# A nanobody against a Thorarchaeota DUF3303 protein

The surface this nanobody covers consists of a helix, acidic at one end and hydrophobic along its face, a short loop and a neighbouring β-strand. It belongs to a DUF3303 domain-containing protein from Candidatus Thorarchaeota. All structures and outcomes here come from computer prediction, and none from an assay.

Target sequence: MKYIMFWEYDFEDHARVIAKLKQFRESIKKEPEKFPKFISKNYAMLEGPRGFQLLETENEDHLANFVLHYQPEVSFDFQPIMEVKKSLELMDRMKK

Starting nanobody: DVQLVESGGGLVQPGGSLRLSCAASGRIFSSDLLGWFRQAPGKEREFIGAILWGNGKEYYALSEKGRFTISRDNSKNTLYLQMNSLRPEDTAVYYCAAVNLYLSGRPNRWYWGQGTLVTVSS

Computed backbone of the complex, before any changes:
């Protein structure tokens, strides 16, 4: 399943979030199987500490491990996504 | 709305055991993470562990090995923390907290209980 992941945190938590980002880079080297596959660059919005990244996983544990790494400072929203062509194919199947 | 109420805190001797409870009122979803944190005087809040409610998968902080066990009773909507071999350093306010893994359209912030005090002293 592919997701768009939105993230945000309060600006006063910036130093703690950056520290957790550094720790995450070490964790994914040691235990890459615990985390989703990141399938895009991470993009920040120009306003506020918020952004998004695309990811892919078939294992809910990957999302839980990711959320728990950044707790409680970072909020996440994972929305399932698909290519528009695939969405149209599914709509055609549902008419039958 | 989820409301979380911790109980079971108190005074305990070093080497003793204590079981904390967190009663959740309101709706718990299978995609909710429910967990325990603690905050000792003068220190930052520390993650202990969590359960993904739907499948019961347990997640522990790397520093919490062997002495603390998280469990749930799905029928009572209750999260537990079993603490064994307690030390004076475990003295803290213990918080139950919850977050939905997939929630969209709202900030995915943790909801916090009021906390329960655990004091480990001779």
């Amino acid at each position: 399943m592919k997701y768009i992941m939105f993230w945000e945190y309060d600006f006063e938590d910036h130093a703690r979030v950056i520290a957790k980002l550094k720790q995450f880079r070490e964790s994914i080297k040691k235990e890459p199987e615990k985390f989703p596959k990141f399938i895009s660059k991470n993009y920040a919005m120009l306003e506020g500490p918020r952004g998004f990244q695309l990811l892919e996983t078939e294992n809910e544990d990957h999302l839980a491990n990711f959320v728990l790494h950044y707790q409680p400072e970072v909020s996440f929203d994972f929305q399932p996504i698909m290519e528009v062509k695939k969405s149209l194919e599914l709509m055609d199947r549902m008419k039958k | 709305d989820v409301q979380l109420v911790e109980s079971g805190g108190g005074l305990v001797q070093p080497g003793g055991s204590l079981r904390l409870s967190c009663a959740a009122s309101g709706r718990i979803f299978s995609s909710d993470l429910l967990g325990w944190f603690r905050q000792a005087p003068g220190k930052e809040r520390e993650f202990i562990g969590a359960i993904l409610w739907g499948n019961g998968k347990e997640y522990y902080a790397l520093s919490e090995k062997g002495r603390f066990t998280i469990s749930r009773d799905n029928s009572k909507n209750t999260l537990y923390l079993q603490m064994n071999s307690l030390r004076p350093e475990d003295t803290a306010v213990y918080y139950c907290a919850a977050v939905n893994l997939y929630l969209s359209g709202r900030p995915n912030r943790w909801y916090w209980g009021q906390g329960t005090l655990v004091t480990v002293s001779s």

Numbering is sequential along each chain and follows no antibody scheme. Every edit is in the binder, and each mutant is made from and compared with the running best, initially the starting nanobody.

## The strand and the helical face

How does L103N, in CDR3, affect the bound state? Its predicted stability is about the same, so the edit is not kept. Binder Leu103 only grazes target Phe76 and Asp77, whereas asparagine rests against Asp77 and forms a backbone hydrogen bond with it. Binder Tyr102 also reaches target Phe78, and binder Pro107 reaches target Phe6 and Trp7. Added contacts need not mean a better design.

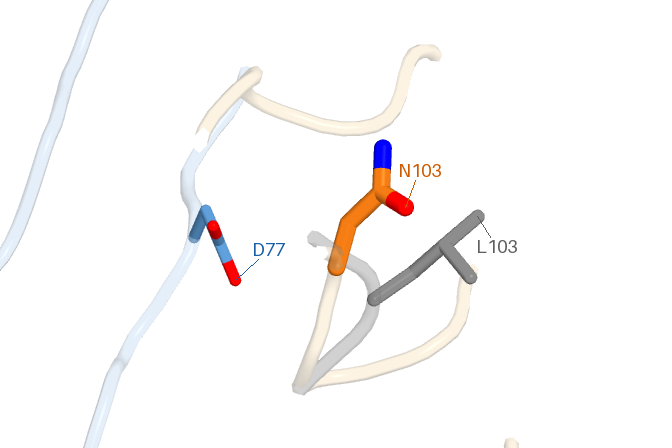
L103N beside target Asp77, with the old side chain gray, the new one orange and the target blue. In every panel, a dashed line is a polar contact in that particular model; some don't hold up in repeat predictions, and the text doesn't count them.

What is the expected effect of Y59L, N108V and W110L together? They are expected to diminish binding greatly, and no reliable complex emerges. Beforehand, binder Tyr59 hydrogen-bonds to target Asp61, binder Asn108 to target Ser75 and Phe76, and binder Trp110 covers target Leu68, Gln71 and Pro72. The replacements remove rings and polar groups, but no single edit can be blamed.

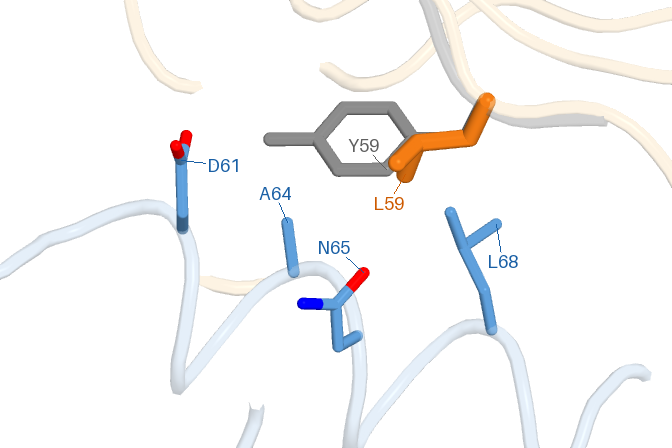
Y59L laid onto the earlier pose, with target Asp61, Ala64, Asn65 and Leu68.

Is the mutant with L33D, L101T and Y102V worth synthesizing for tighter binding? No, it is predicted to bind far worse, and its placement is uncertain. Binder Leu33 and Leu101 share target Ala64 and Val67, while binder Tyr102 hydrogen-bonds to target Glu60. Charged or smaller side chains plausibly suit this largely nonpolar face poorly, though their effects cannot be separated.

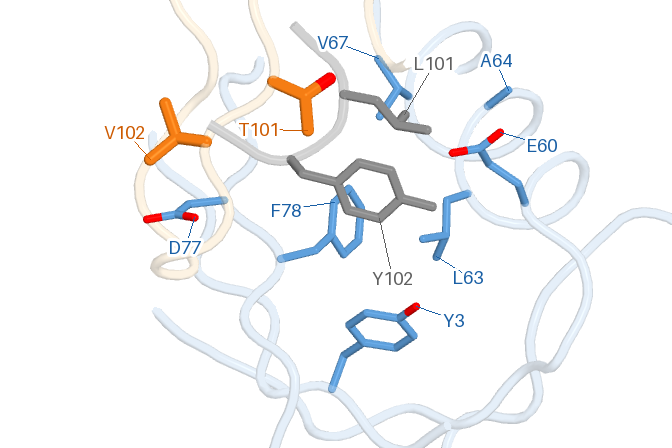
L101T and Y102V laid onto the earlier pose, near target Tyr3, Glu60, Leu63, Ala64 and Val67.

What does L101Y do to the bound state? It is predicted to stabilise it, and this mutant becomes the running best. Binder Leu101 touches only the target helix, at Glu60, Leu63, Ala64 and Val67. Tyrosine keeps Val67 and extends to the strand's Phe76 and Phe78, pairing backbone to backbone with Phe78.

Binder Leu103 also gains backbone hydrogen bonds to target Asp77 and Phe78 and contact with Pro80, while binder Tyr102 leaves target Glu60. Aromatic packing and strand pairing appear to outweigh that loss.

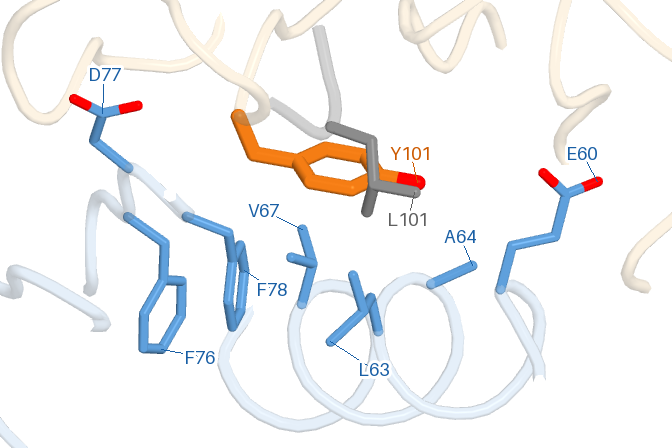
L101Y among target Glu60, Leu63, Ala64, Val67, Phe76 and Phe78.

In short, what should L33K, A50D and W110F do to binding? They are expected to weaken it severely, leaving no dependable pose. Binder Leu33 and Trp110 both lie against target Leu68, which binder Ala50 just brushes. Burying charges near that leucine is probably costly, and the smaller ring may add to the loss.

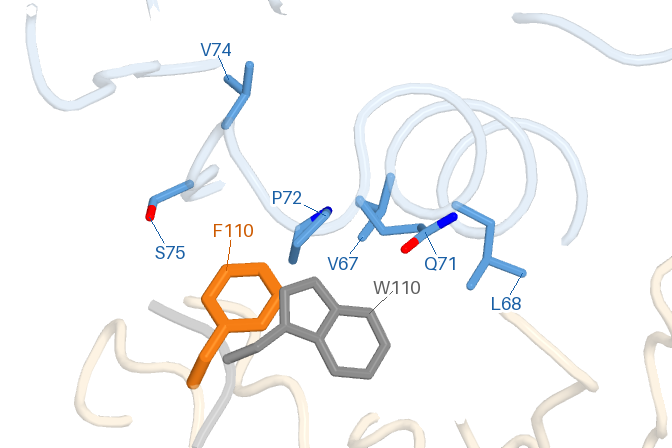
W110F laid onto the earlier pose, near target Leu68, Gln71 and Pro72.

Would L33K alone be worth making? No, predicted binding is far worse, with no credible complex. Binder Leu33, in CDR1, sits on target Val67 and Leu68, which offer nothing to compensate a lysine's charge. This edit suffices for a large loss, though that does not show its previous companions to be harmless.

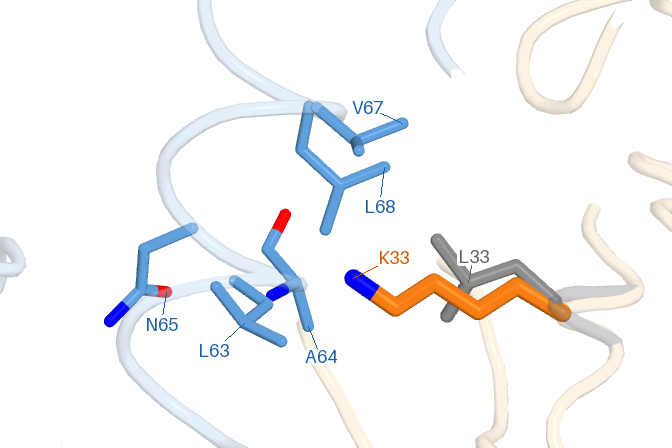
L33K laid onto the earlier pose, near target Ala64, Val67 and Leu68.

## CDR3 and the acidic end of the helix

How does the bound state respond to R106Y? It is strongly destabilised in the prediction, and the binder cannot be placed reliably. Binder Arg106 makes a backbone hydrogen bond to target Asp77. Tyrosine could in principle do the same, so this contact does not explain the result.

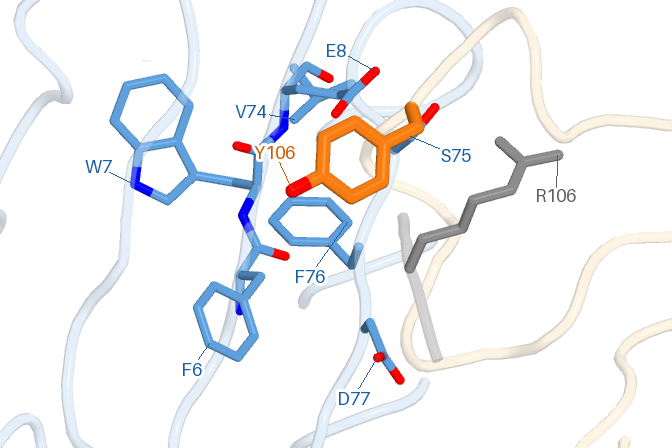
R106Y laid onto the earlier pose, near target Phe6, Trp7, Glu8 and Asp77.

What effect is expected from Y101V, Y102R and S104N? Binding is expected to fall sharply, and the pose becomes uncertain. In the running best, binder Tyr101 spans target Val67, Phe76 and Phe78, binder Tyr102 meets target Tyr3, and binder Ser104 hydrogen-bonds to target Asp77. The edits may disturb both aromatic packing and polar fit, in unknown shares.

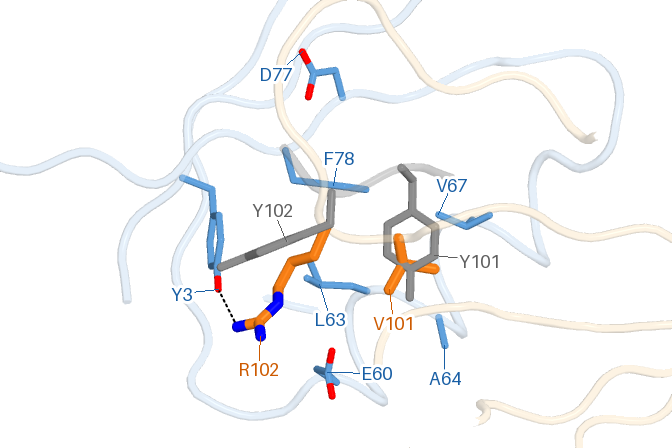
Y101V and Y102R with target Tyr3, Leu63, Val67 and Phe78.

Does Y102A merit synthesis if tighter binding is the goal? No, it is predicted to bind worse. Binder Tyr102 leans on target Tyr3, whereas alanine only skims target Asp77 and Phe78. Binder Tyr101 also loses target Phe76, suggesting that the ring at 102 helps position its neighbour.

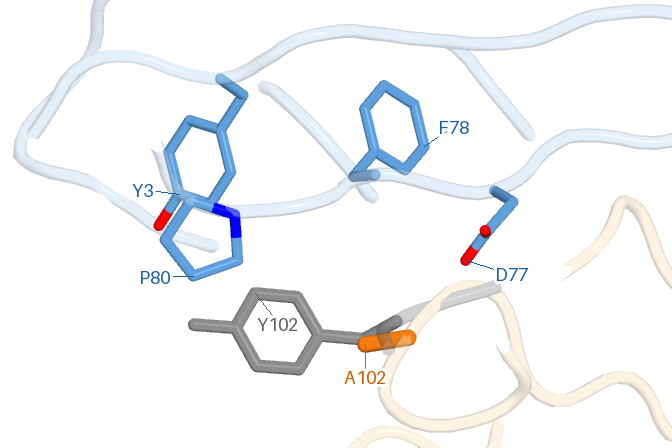
Y102A with target Tyr3, Asp77, Phe78 and Pro80.

What is the impact of L52R on the bound state? The modelled complex is greatly destabilised, with no trustworthy arrangement. Binder Leu52, in CDR2, rests against target Glu60. Arginine might seem a natural partner for that acid, but a salt bridge needs suitable geometry, and the longer side chain may not fit.

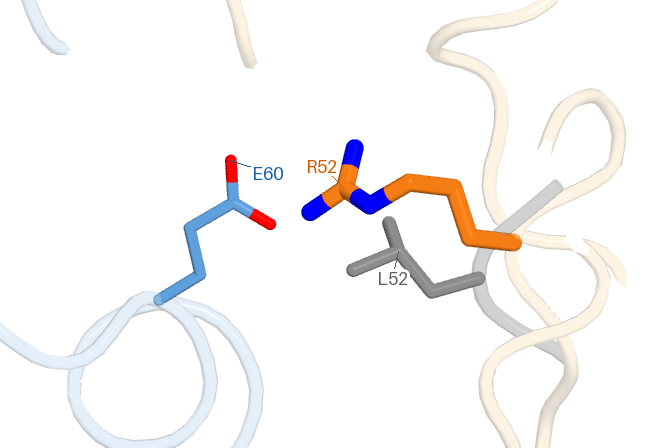
L52R beside target Glu60.

How is G105Y expected to change binding? Predicted binding drops steeply, and no convincing pose remains. Binder Gly105 makes a backbone hydrogen bond to target Asp77. Glycine allows tight turns and close approach, so a bulky ring probably crowds or reshapes this part of CDR3.

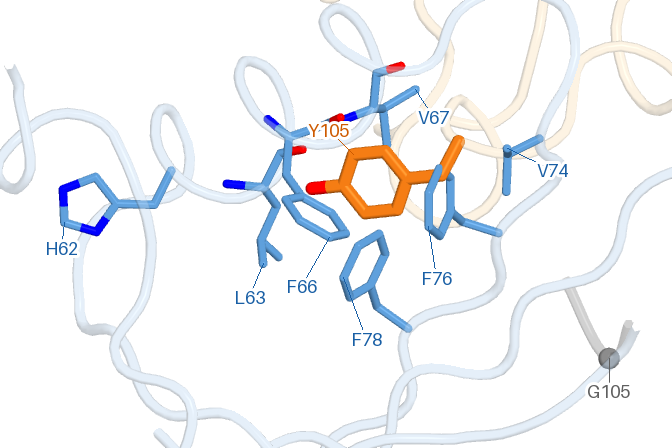
G105Y laid onto the earlier pose, near target Leu63, Phe66, Val67, Phe76 and Phe78.

Is N108S worth synthesizing to tighten binding? Probably not, since computed binding looks unchanged, and the running best keeps Asn108. Both residues make a backbone hydrogen bond to target Ser75, which suggests that either small polar side chain serves here.

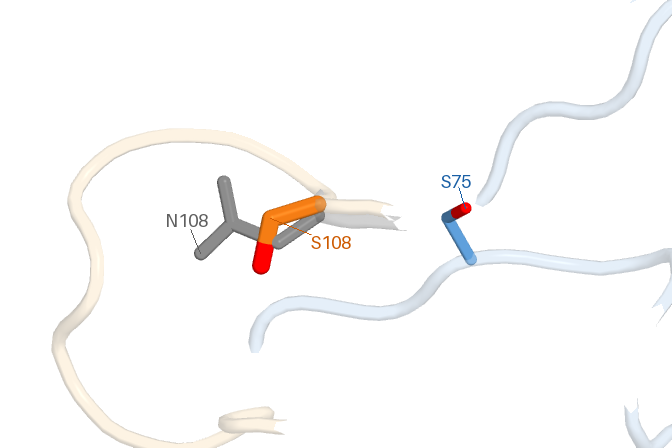
N108S beside target Ser75.

How does Y59N alter the bound state? It is predicted to stabilise it, and the edit joins L101Y in the running best. Binder Tyr59 hydrogen-bonds to target Asp61 and lies against Asp61, Ala64 and Leu68. Asparagine retains only Leu68, so the contacts at this position do not account for the gain.

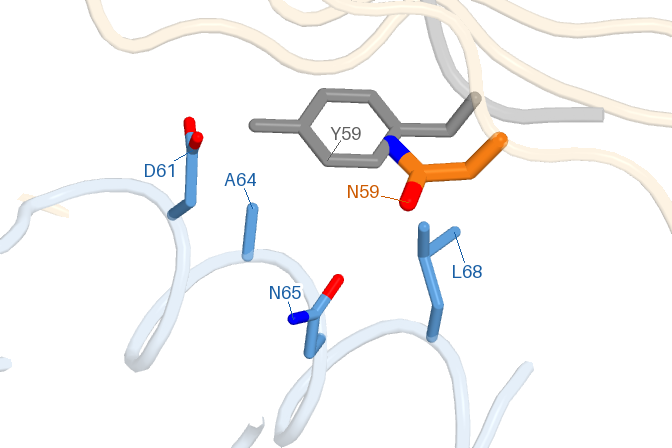
Y59N with target Asp61, Ala64, Asn65 and Leu68.

## Packing across the binding loops

What is the likely effect of L103S on binding? It is expected to diminish it greatly. Serine keeps the backbone pairing with target Phe78 and contact with Gln79, but loses Pro80 and the backbone bond to Asp77. Binder Tyr101, Tyr102 and Ser104 lose contacts with target Phe76, Leu63 and Asp77 respectively, although binder Asn108 gains a backbone bond with Phe76.

Leucine seems to anchor the loop as it sits after L101Y. That would fit the neutral result of L103N, made when this leucine scarcely met the target.

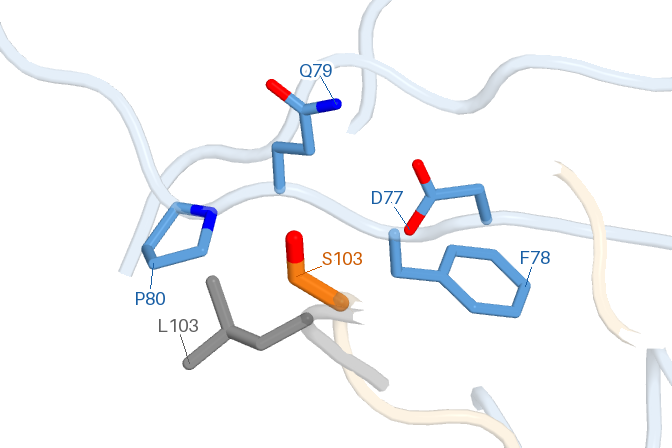
L103S with target Asp77, Phe78, Gln79 and Pro80.

Is a mutant combining Y101L, Y102F and L103S worth making? No, its predicted binding is far worse. Binder Leu101 holds target Leu63 and Val67 but gives up Phe76 and Phe78. Binder Phe102 adds target Glu60 and Phe78, and binder Ser103 hydrogen-bonds to target Asp77, yet binder Ser104 loses its bonds there. Neither 101 nor 103 now pairs with the Phe78 backbone. L103S alone already causes a large loss, so the other edits' costs are unclear.

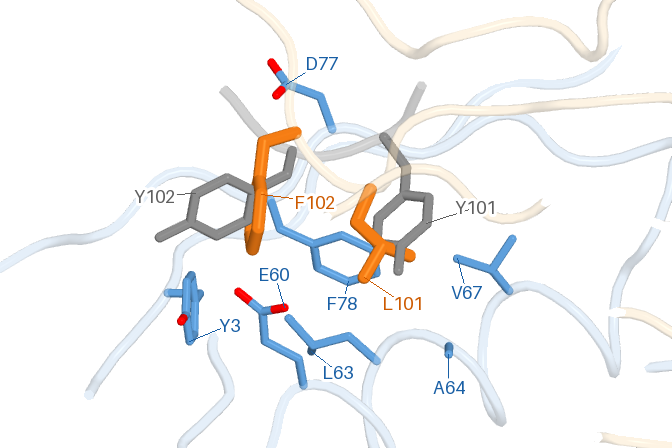
Y101L and Y102F with target Tyr3, Glu60, Leu63, Val67 and Phe78.

How do N55S, N59Y and N100S together affect the bound state? They are predicted to stabilise it, and all pass into the running best. Binder Ser55 gives up asparagine's hydrogen bonds to target Glu60 and Asp61, while the restored Tyr59 regains target Asp61 and Ala64. Binder residue 100 hardly meets target Phe76 in either form. Since Y59N was favourable earlier, the preference at 59 may depend on its neighbours, but no edit can be credited alone.

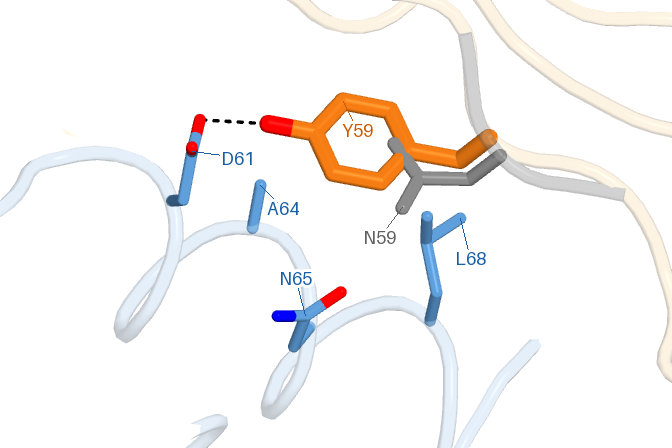
N59Y with target Asp61, Ala64, Asn65 and Leu68.

What should be expected of K57F, L103V and N108L? Predicted binding is greatly diminished, with no well-defined complex. Phenylalanine removes binder Lys57's positive charge beside target Asp61. Valine shortens the side chain that reaches target Gln79 and Pro80, and leucine replaces a polar residue next to target Ser75. Any of these could contribute.

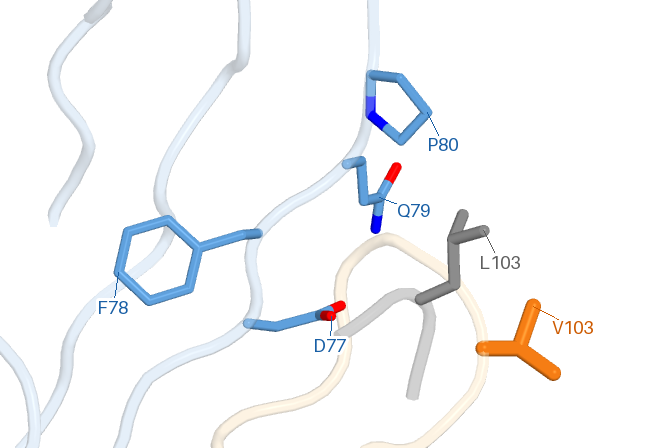
L103V laid onto the earlier pose, with target Asp77, Phe78, Gln79 and Pro80.

Would L33V be worth synthesizing for a tighter complex? No, it is predicted to bind far worse, and its position on the target is unresolved. Binder Leu33 fits against target Ala64, Val67 and Leu68. Valine is also hydrophobic, but shorter and branched nearer the backbone. Taken with L33K, this suggests that the site needs leucine's shape as well as its nonpolar character.

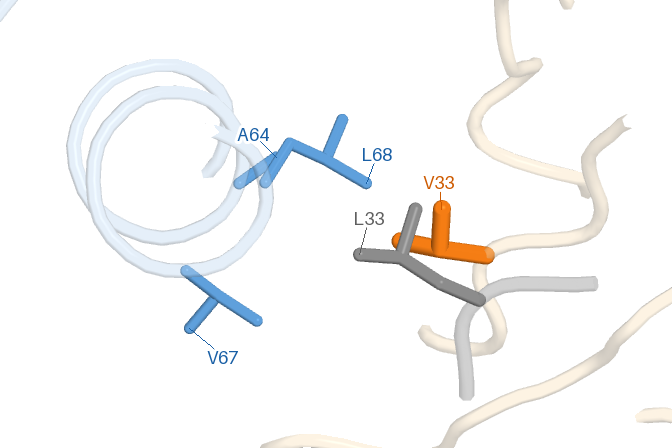
L33V with target Ala64, Val67 and Leu68.

## The whole interface

The overall best design carries N55S, N100S and L101Y, with position 59 back at tyrosine. It is predicted to bind far better than the start, and its interface is modelled with confidence.

Final nanobody: DVQLVESGGGLVQPGGSLRLSCAASGRIFSSDLLGWFRQAPGKEREFIGAILWGSGKEYYALSEKGRFTISRDNSKNTLYLQMNSLRPEDTAVYYCAAVSYYLSGRPNRWYWGQGTLVTVSS

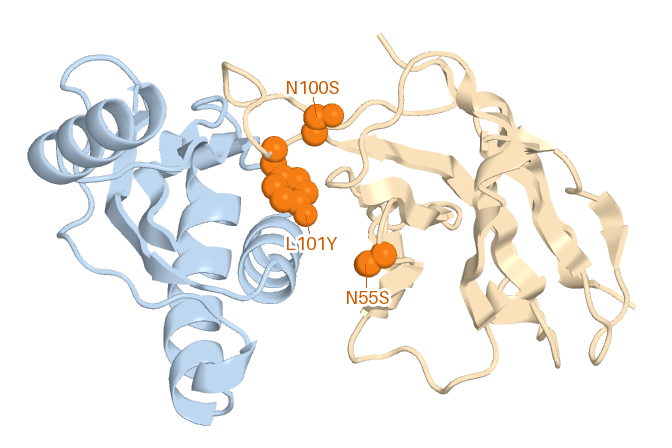
The final complex, with the target pale blue, the binder pale orange and the side chains that differ from the start as orange spheres.

The predictions favor a binder that holds the target's helix and strand together. On the helix, they favor leucine at binder positions 33 and 52. Binder Tyr101 bridges target Leu63 and Val67 to Phe76 and Phe78, supported by a ring at 102 against target Tyr3 and leucine at 103 against target Pro80. Binder residues 103 to 106 gather backbone hydrogen bonds around target Asp77, with Gly105 and Arg106 best retained.

Binder Trp110 covers target Leu68, Gln71 and Pro72, and binder Glu44 and Arg109 form salt bridges with target Arg16 and Asp10, though none is tested alone. There is latitude at binder position 108 for asparagine or serine, and at 59 for tyrosine or asparagine. The predictions argue against charge or a shorter side chain at 33, arginine at 52, alanine at 102, serine at 103 and tyrosine at 105 or 106.